The starting design was an antibody Fv directed at a bacterial ATPase.

Target: MNNTELSHLILSDHSRIEAAISTGAAWEVWFQVEFLMLLRAAHLGVAREVPYPPPNQALHLDVLARHNVESYAIEVKVESATNAGNKLLAETRKDIEKIAKYTEPVDARWVVSLAYSDVAKHSLRGFTVQNNGHAIYHESGAIGCMIVTV

Starting design: VH: QVQLQQSGPRLVRPSQTLSLTCAISGDSVSNTDAGWSWIRQSPSRGLEWLGRTLYRSGWNDDYAVSVKSRITVNPDTSRNQFTLQLNSVTPEDTALYYCARNNYASDTIGHYFDYWGQGTLVTVSS VL: QSALTQPASVSGSPGQSITISCTGTSSQRHSLAFASWYQQHPDKAPKVLLYELSKRPSGVSSRFSGSKSGNTASLTISGLQAEDQADYHCSSLLILLGVVFGGGTKLTVL

This is the structural model for those sequences.
């Protein structure tokens, strides 16, 4: 699996994501579970909340995914009431710093950032332009998805 | 052929603003396949990228962390040029300043500088 | 200190091949896949030799080649010539740090 395929897998679910957002609930917790289910439906093995290697054992990786002989370390950040607008990118940068500490041998280290507001989507598009070669950005419906390879 | 011609003062006093201009021929500052950067060189720090402006659905600016609080890179489409403004300079800002074009063509991954100005040696001194 | 490390100097004789390294941290391993290299003669602006690790712009000799292993990018100059005597700089877009240049390497042709 590559970063474009991961982006398309997530965005294939944009209608359910939009519906979850429209409830006004804390959809970020729901998405942590939904994402694992999307990966499993795509025939990936998944583990959640995986400890980082020493000396960072107190940190936990959101998802470790496996497909055949390949493995992918994934951190996920979603836009919410507490990290709305431009704050989403700031929190995404912290996840980039965090996943850089995941030194286990994996085939990819990905940070996924999901936005629904126009302000947040604009900031992710700008980051993608600034980081050509690291970041990709796609939209479906109201949902913007950026994936950063670290 | 793309050419970049620099102009601006060579001596600036501490605490003042350093302003340099880069005139573009053979390309447009609004070319969506290009970015427009300032880079400086000193014996102690070598080559140092300072910042860039580019046009993709509006102007997108990116600045080096070391100067981010003091720098502005401004495009001027009417004169087909771009400028560096570096505020509150100190003697540590003494360097040879270059403007350069980033290549951002749609089939290019990463960043590289394919055309450079002639360089302007700027001294910051009382 | 630059986040990209180059040897301060290298030397070689005409006709030999030499290699200049550019090393980032393990956090920058992906960044080095897009490294670029610049040649700078005294009192001249840098000139791009390679981009996207190993691609040559039009007019650059095939004697210049690029490769990567882990978090180290390498420039190889084959068939060394007197005019190759210059400073060599690596650069890449480093995630969260922006565009960074290595400290530079002085190549001496003996």
């Amino acid at each position: 699996m590559n970063n474009t395929e991961l982006s398309h897998l997530i965005l294939s679910d944009h209608s359910r994501i939009e519906a979850a957002i429209s409830t006004g609930a804390a959809w970020e917790v729901w998405f942590q579970v939904e994402f694992l289910m999307l990966l499993r439906a795509a025939h990936l093995g998944v583990a959640r909340e995986v400890p980082y290697p020493p000396p960072n054992q107190a940190l936990h990786l959101d998802v470790l995914a496996r497909h055949n002989v390949e493995s992918y370390a994934i951190e996920v950040k979603v836009e919410s009431a507490t990290n709305a607008g431009n704050k989403l990118l700031a929190e995404t940068r912290k996840d980039i710093e965090k996943i850089a500490k995941y030194t286990e041998p994996v085939d990819a280290r990905w940070v996924v950032s999901l936005a629904y507001s126009d302000v947040a989507k604009h900031s992710l598009r700008g980051f993608t332009v600034q980081n050509n070669g690291h970041a990709i950005y796609h939209e479906s419906g109201a949902i913007g998805c950026m994936i950063v390879t670290v | 052929q793309v050419q970049l011609q620099q102009s601006g003062p060579r001596l600036v006093r501490p605490s003042q603003t350093l302003s340099l201009t880069c005139a573009i021929s053979g390309d447009s500052v609004s070319n969506t396949d290009a970015g427009w950067s300032w880079i400086r060189q000193s014996p102690s720090r070598g080559l140092e990228w300072l910042g860039r402006t580019l046009y993709r659905s509006g102007w997108n600016d990116d600045y080096a962390v070391s100067v981010k609080s003091r720098i502005t890179v401004n495009p001027d489409t009417s004169r087909n040029q771009f400028t560096l403004q570096l505020n509150s300079v100190t003697p540590e800002d003494t360097a040879l300043y270059y403007c350069a074009r980033n290549n951002y063509a749609s089939d290019t991954i990463g960043h590289y500088f394919d055309y450079w100005g002639q360089g302007t040696l700027v001294t910051v001194s009382s | 200190q630059s986040a990209l490390t180059q040897p301060a100097s290298v030397s070689g004789s005409p006709g030999q091949s030499i290699t200049i390294s550019c090393t980032g941290t393990s956090s920058q391993r992906h960044s080095l896949a897009f490294a670029s290299w610049y040649q700078q003669h005294p009192d001249k602006a840098p000139k791009v030799l390679l981009y996207e690790l190993s691609k040559r712009p039009s007019g650059v000799s095939s004697r210049f080649s690029g490769s990567k292993s882990g978090n180290t990018a390498s420039l190889t100059i084959s068939g060394l010539q007197a005019e190759d005597q210059a400073d060599y700089h690596c650069s890449s877009l480093l995630i969260l740090l922006g565009v960074v240049f290595g400290g530079g390497t002085k190549l001496t042709v003996l």

The Fv straddled the target's N131 to H134 loop. VH CDR-H2 met V129 and Q130 on the preceding helix, CDR-H3 reached N132, and the VL loops covered G133, H134 and a hydrophobic patch including I96, F127 and V148. Numbering is sequential along each chain, and residues without a VH or VL label are the target's. All structures and effects here were computed by prediction, and none was measured.

The first mutant combined VH G to N at position 110 with three VL mutations: S to Q at 27, H to K at 30 and L to H at 96. The glycine and serine had only grazed the target, but the histidine had hydrogen-bonded to the G133 backbone, and the leucine had rested against R93, I96, E97 and F127. The mutant heavily underperformed the start in silico and gave no reliable pose. Putting a polar ring on the hydrophobic patch may have contributed.

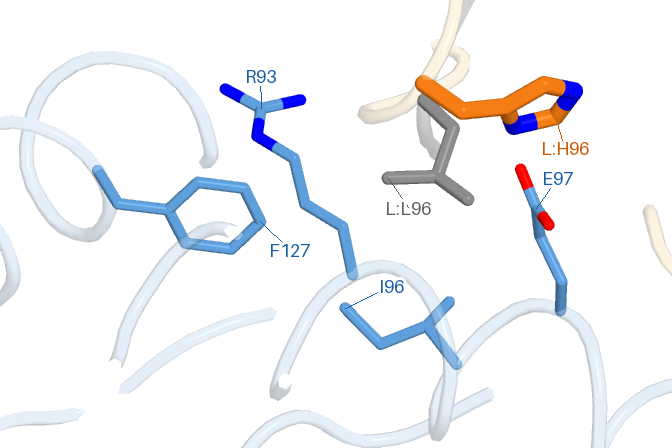
VL L to H at position 96, overlaid on the starting pose near R93, I96, E97 and F127, with the old side chain gray, the new one orange and target residues blue. Only one of the repeated predictions is pictured each time, with dashes for its possible hydrogen bonds; the description keeps to bonds found in a majority of the models.

Next came VH R to Y at position 52 and T to H at 108, with VL F to L at 34 and L to Q at 93. In that order, the old residues had brushed V129 and Q130, made a backbone hydrogen bond to N132, touched G133, and engaged N131 and H134. This set underperformed by a wide margin. The Fv could not be placed with confidence, so the cause stayed unclear.

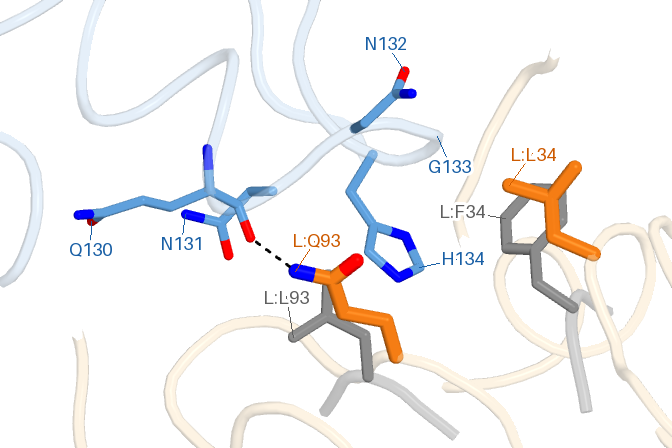
VL L to Q at position 93 and F to L at 34, beside Q130 through H134.

Another mutant of the start carried VH N to Y at position 60, with VL H to R at 30 and I to L at 95. The asparagine had touched only V129, the histidine G133, H134 and T149, and the isoleucine H134 and V148. It outperformed the start in silico and became the working design. VH Y60 spread across H122, R125, G126 and V129, VL R30 added a hydrogen bond to H134, and VL L95 extended to I96, F127 and V150. Nearby, VH R52 gained hydrogen bonds to Q130. Fuller coverage of the helix and hydrophobic patch probably helped, though no mutation could be credited alone.

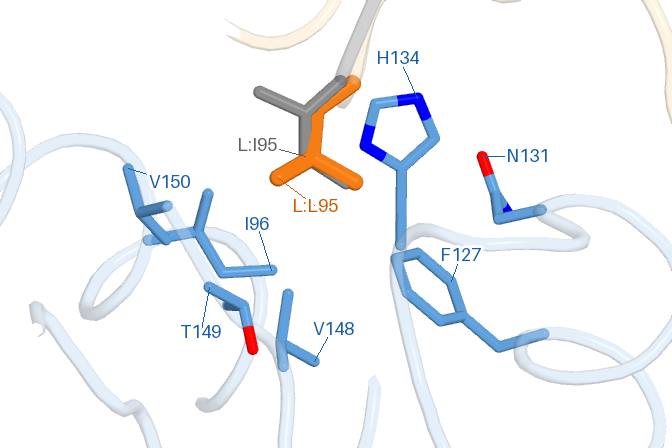
VL I to L at position 95, among I96, F127, H134, V148 and V150.

VH L to I at position 54 altered a residue lying against V129 and Q130. The mutant outperformed the working design and replaced it. Isoleucine kept both partners, while VH H111 gained contact with N132 and VL L95 with N131. Branching closer to the backbone may have settled the neighboring loops.

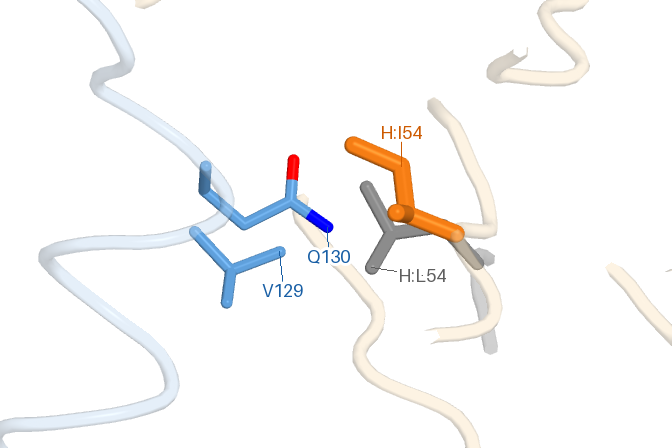
VH L to I at position 54, against V129 and Q130.

VL S to L at position 31 enlarged a residue that had scarcely reached H134. In silico, it underperformed severely. Leucine did contact H134, but VL R30 lost its bond to G133 and VH H111 its packing against N132, suggesting that the bulk displaced more useful interactions.

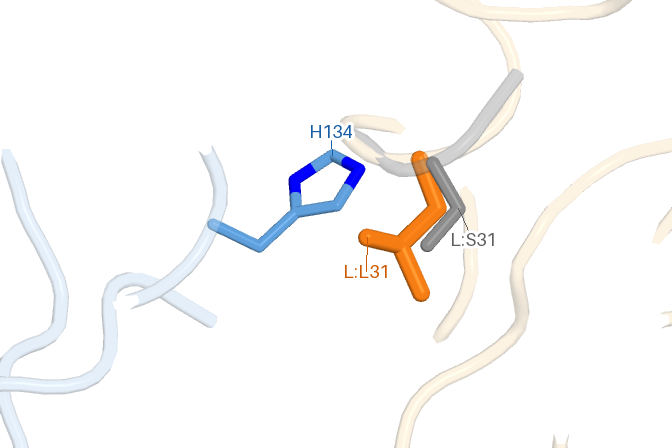
VL S to L at position 31, next to H134.

Three reversions, VH I to L at position 54, VL R to H at 30 and VL L to I at 95, were joined by VL L to M at 96. The outgoing residues had covered V129 and Q130, the G133 region, the hydrophobic patch, and R93, I96 and E97, respectively. The combination greatly underperformed. Methionine kept leucine's partners and added F127, but VH L54 lost Q130, VL H30 the hydrogen bond to H134, and VL I95 its reach to F127, N131 and V150. Undoing the earlier gains was a plausible cause.

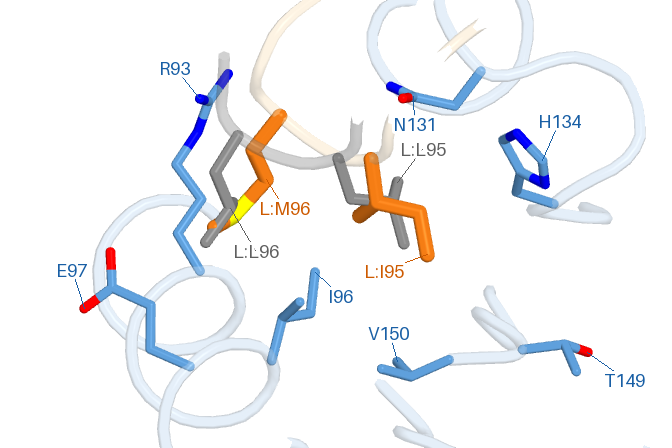
VL L to I at position 95 and L to M at 96, near R93, I96, E97, H134 and V150.

VH H to V at position 111 came with VL S to A at 31 and L to Y at 96. The histidine had touched N131 and hydrogen-bonded to the N132 backbone, the serine had skimmed H134, and the leucine had met R93, I96 and E97. This mutant underperformed sharply in silico. Valine, whose side chain cannot hydrogen-bond, made no lasting contact, and tyrosine bonded to E97 but left I96. Either loss could have mattered.

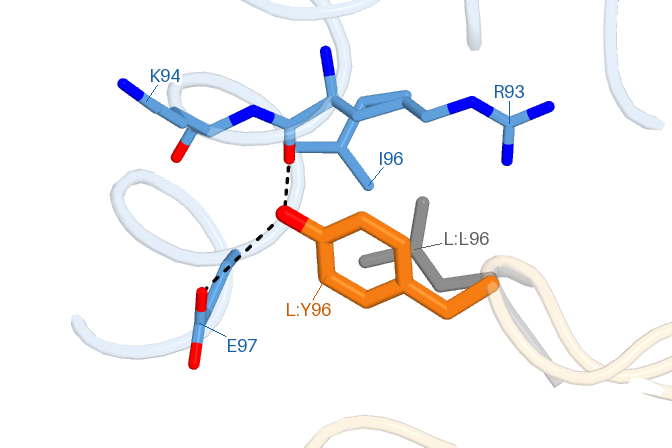
VL L to Y at position 96, beside R93, K94, I96 and E97.

The next mutant brought together VH G to S at position 58, Y to F at 60 and T to S at 108, plus VL S to A at 31. The glycine had lacked a steady partner, the tyrosine had lain along the H122 to V129 helix, the threonine had bonded to N132, and the serine had grazed H134. It outperformed the working design, and all four mutations were carried forward. VH F60 kept the tyrosine's contacts, so the hydroxyl appeared dispensable. VH S58 and VH S108 only brushed H122 and N132, and VL A31 had no stable contact. The contacts did not explain the gain.

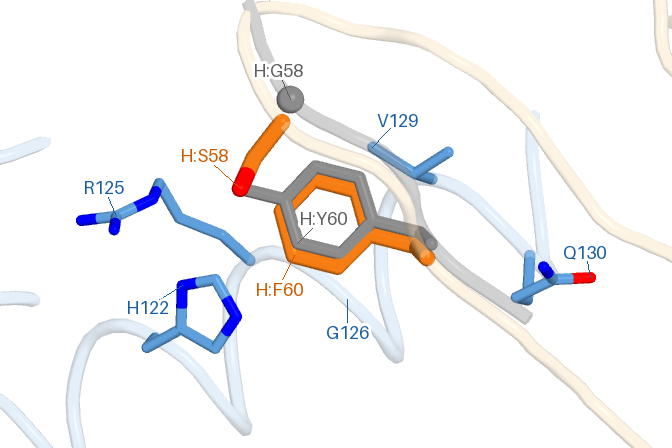
VH Y to F at position 60 and G to S at 58, along H122, R125, G126, V129 and Q130.

VL F to E at position 34 put a charge where a ring had leaned on H134. The two designs performed about equally in silico, and phenylalanine stayed. Glutamate still touched H134 and added a hydrogen bond to it, perhaps offsetting the missing ring.

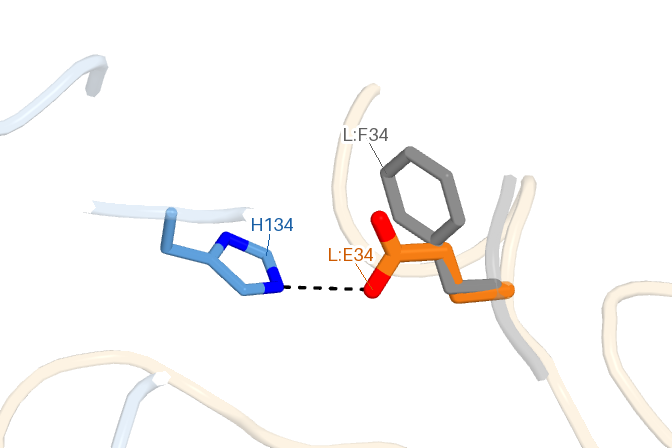
VL F to E at position 34, facing H134.

VH R to S at position 52, I to V at 109 and G to E at 110 were tried with VL S to M at 27. The arginine had hydrogen-bonded to Q130 and the isoleucine had held N132 and G133, while the other two had made little or no contact. The mutant underperformed. Methionine settled against A100, but the shorter VH residues at 52 and 109 only skimmed their partners, and VH H111 let go of N131 and N132. Those central losses probably outweighed a gain at the rim.

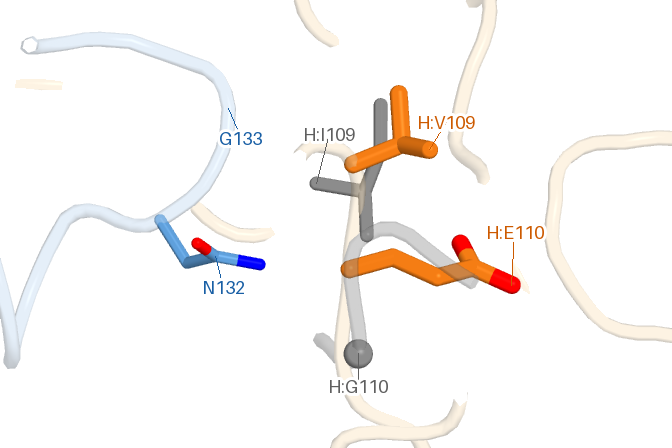
VH I to V at position 109 and G to E at 110, near N132 and G133.

Another set paired VH I to L at position 54 and R to S at 56 with VL L to W at 93 and L to F at 96. Both VH residues had touched V129, VL L93 had met N131 and H134, and VL L96 the helix around I96. The working design far outperformed this mutant, for which no dependable pose emerged. Crowding by the larger rings was one possible reason.

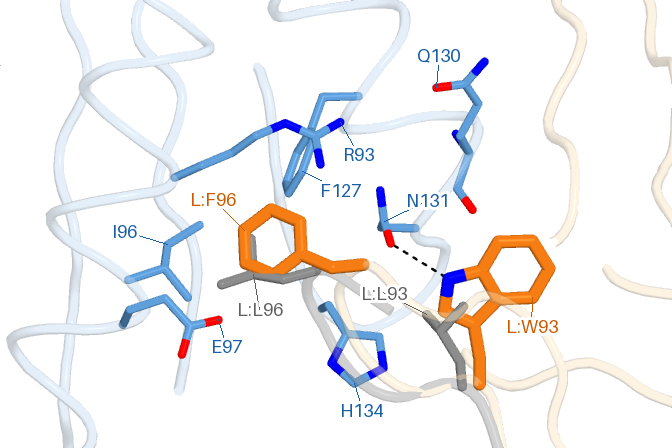
VL L to F at position 96 and L to W at 93, around R93, I96, E97, F127, N131 and H134.

Within VH, G to A at position 35, Y to E at 104 and A to K at 105 came together. Of the old residues, only the tyrosine had a steady contact, with N132. In silico, the trio underperformed. Glutamate kept that contact and the lysine's backbone bonded to N132, but VH R52, VH I54 and VH F60 each lost an interaction with Q130, which may have cost more.

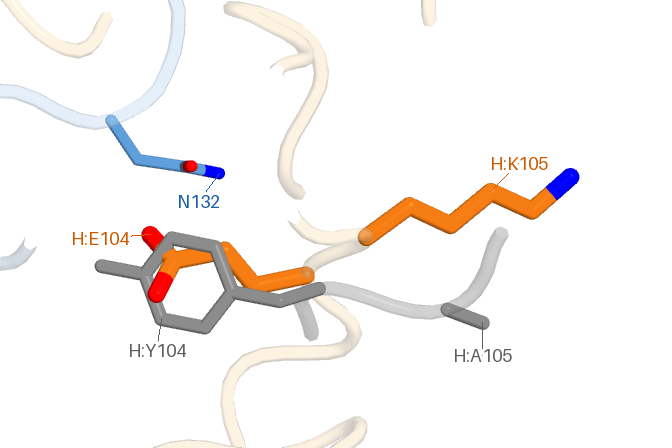
VH Y to E at position 104 and A to K at 105, beside N132.

VL R to Q at position 30 replaced a residue that had hydrogen-bonded to G133 and H134 and rested on T149. This single mutant underperformed by a large margin. Glutamine made neither bond, and several VH contacts with Q130 also vanished. Arginine's length and guanidinium group seemed better suited to bridging the loop.

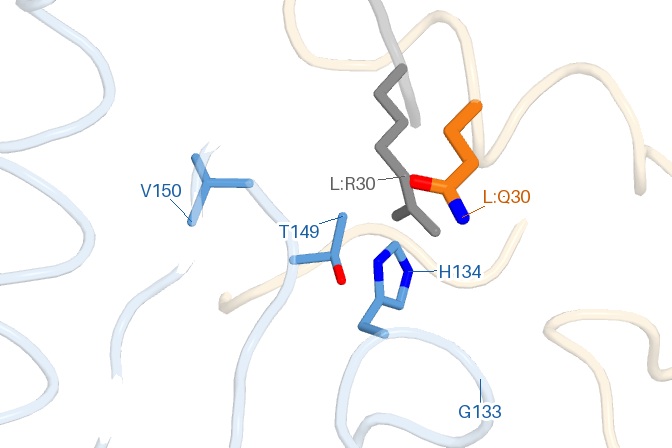
VL R to Q at position 30, near G133, H134, T149 and V150.

VL L to Y at position 93 changed a side chain nestled against N131 and H134. It underperformed in silico. Tyrosine kept both partners and hydrogen-bonded to Q130 and N131, but VH H111 lost its packing against N132, and VH K68 drew near the similarly charged R93. The ring may have nudged the Fv into a less favorable position.

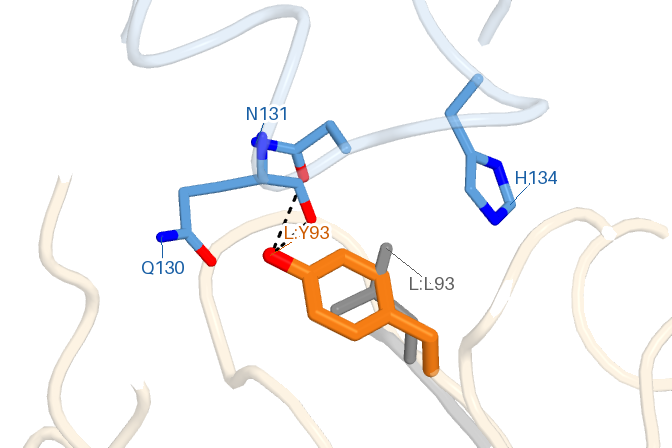
VL L to Y at position 93, beside Q130, N131 and H134.

The best design therefore carried I54, S58, F60 and S108 in VH, and R30, A31 and L95 in VL. It far outperformed the start in silico, with a confidently predicted interface.

Final design: VH: QVQLQQSGPRLVRPSQTLSLTCAISGDSVSNTDAGWSWIRQSPSRGLEWLGRTIYRSSWFDDYAVSVKSRITVNPDTSRNQFTLQLNSVTPEDTALYYCARNNYASDSIGHYFDYWGQGTLVTVSS VL: QSALTQPASVSGSPGQSITISCTGTSSQRRALAFASWYQQHPDKAPKVLLYELSKRPSGVSSRFSGSKSGNTASLTISGLQAEDQADYHCSSLLLLLGVVFGGGTKLTVL

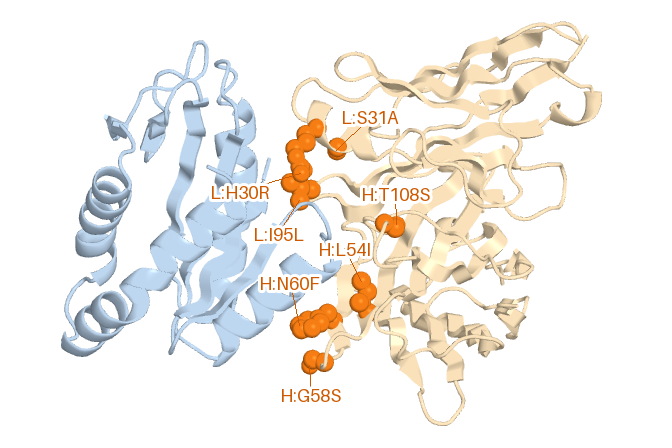
The final complex, with the target pale blue, the binder pale orange and side chains that differ from the start as orange spheres.

Overall, the predictions favored polar contacts along Q130 to H134, flanked by hydrophobic packing. Arginine at VH 52 and VL 30, histidine at VH 111 and the backbone of VH I109 supplied hydrogen bonds. On one flank, an aromatic ring at VH 60 and isoleucine at VH 54 covered the helix bearing V129. On the other, leucines at VL 93, 95 and 96 spanned the loop and the patch around I96. VL 34 tolerated either phenylalanine or glutamate. The predictions disfavored leucine's bulk at VL 31, glutamine at VL 30 and large rings at VL 93, and every replacement of VL L96 underperformed, though always alongside other mutations. New contacts generally did not pay when they loosened the modelled hold on Q130, N132 or G133.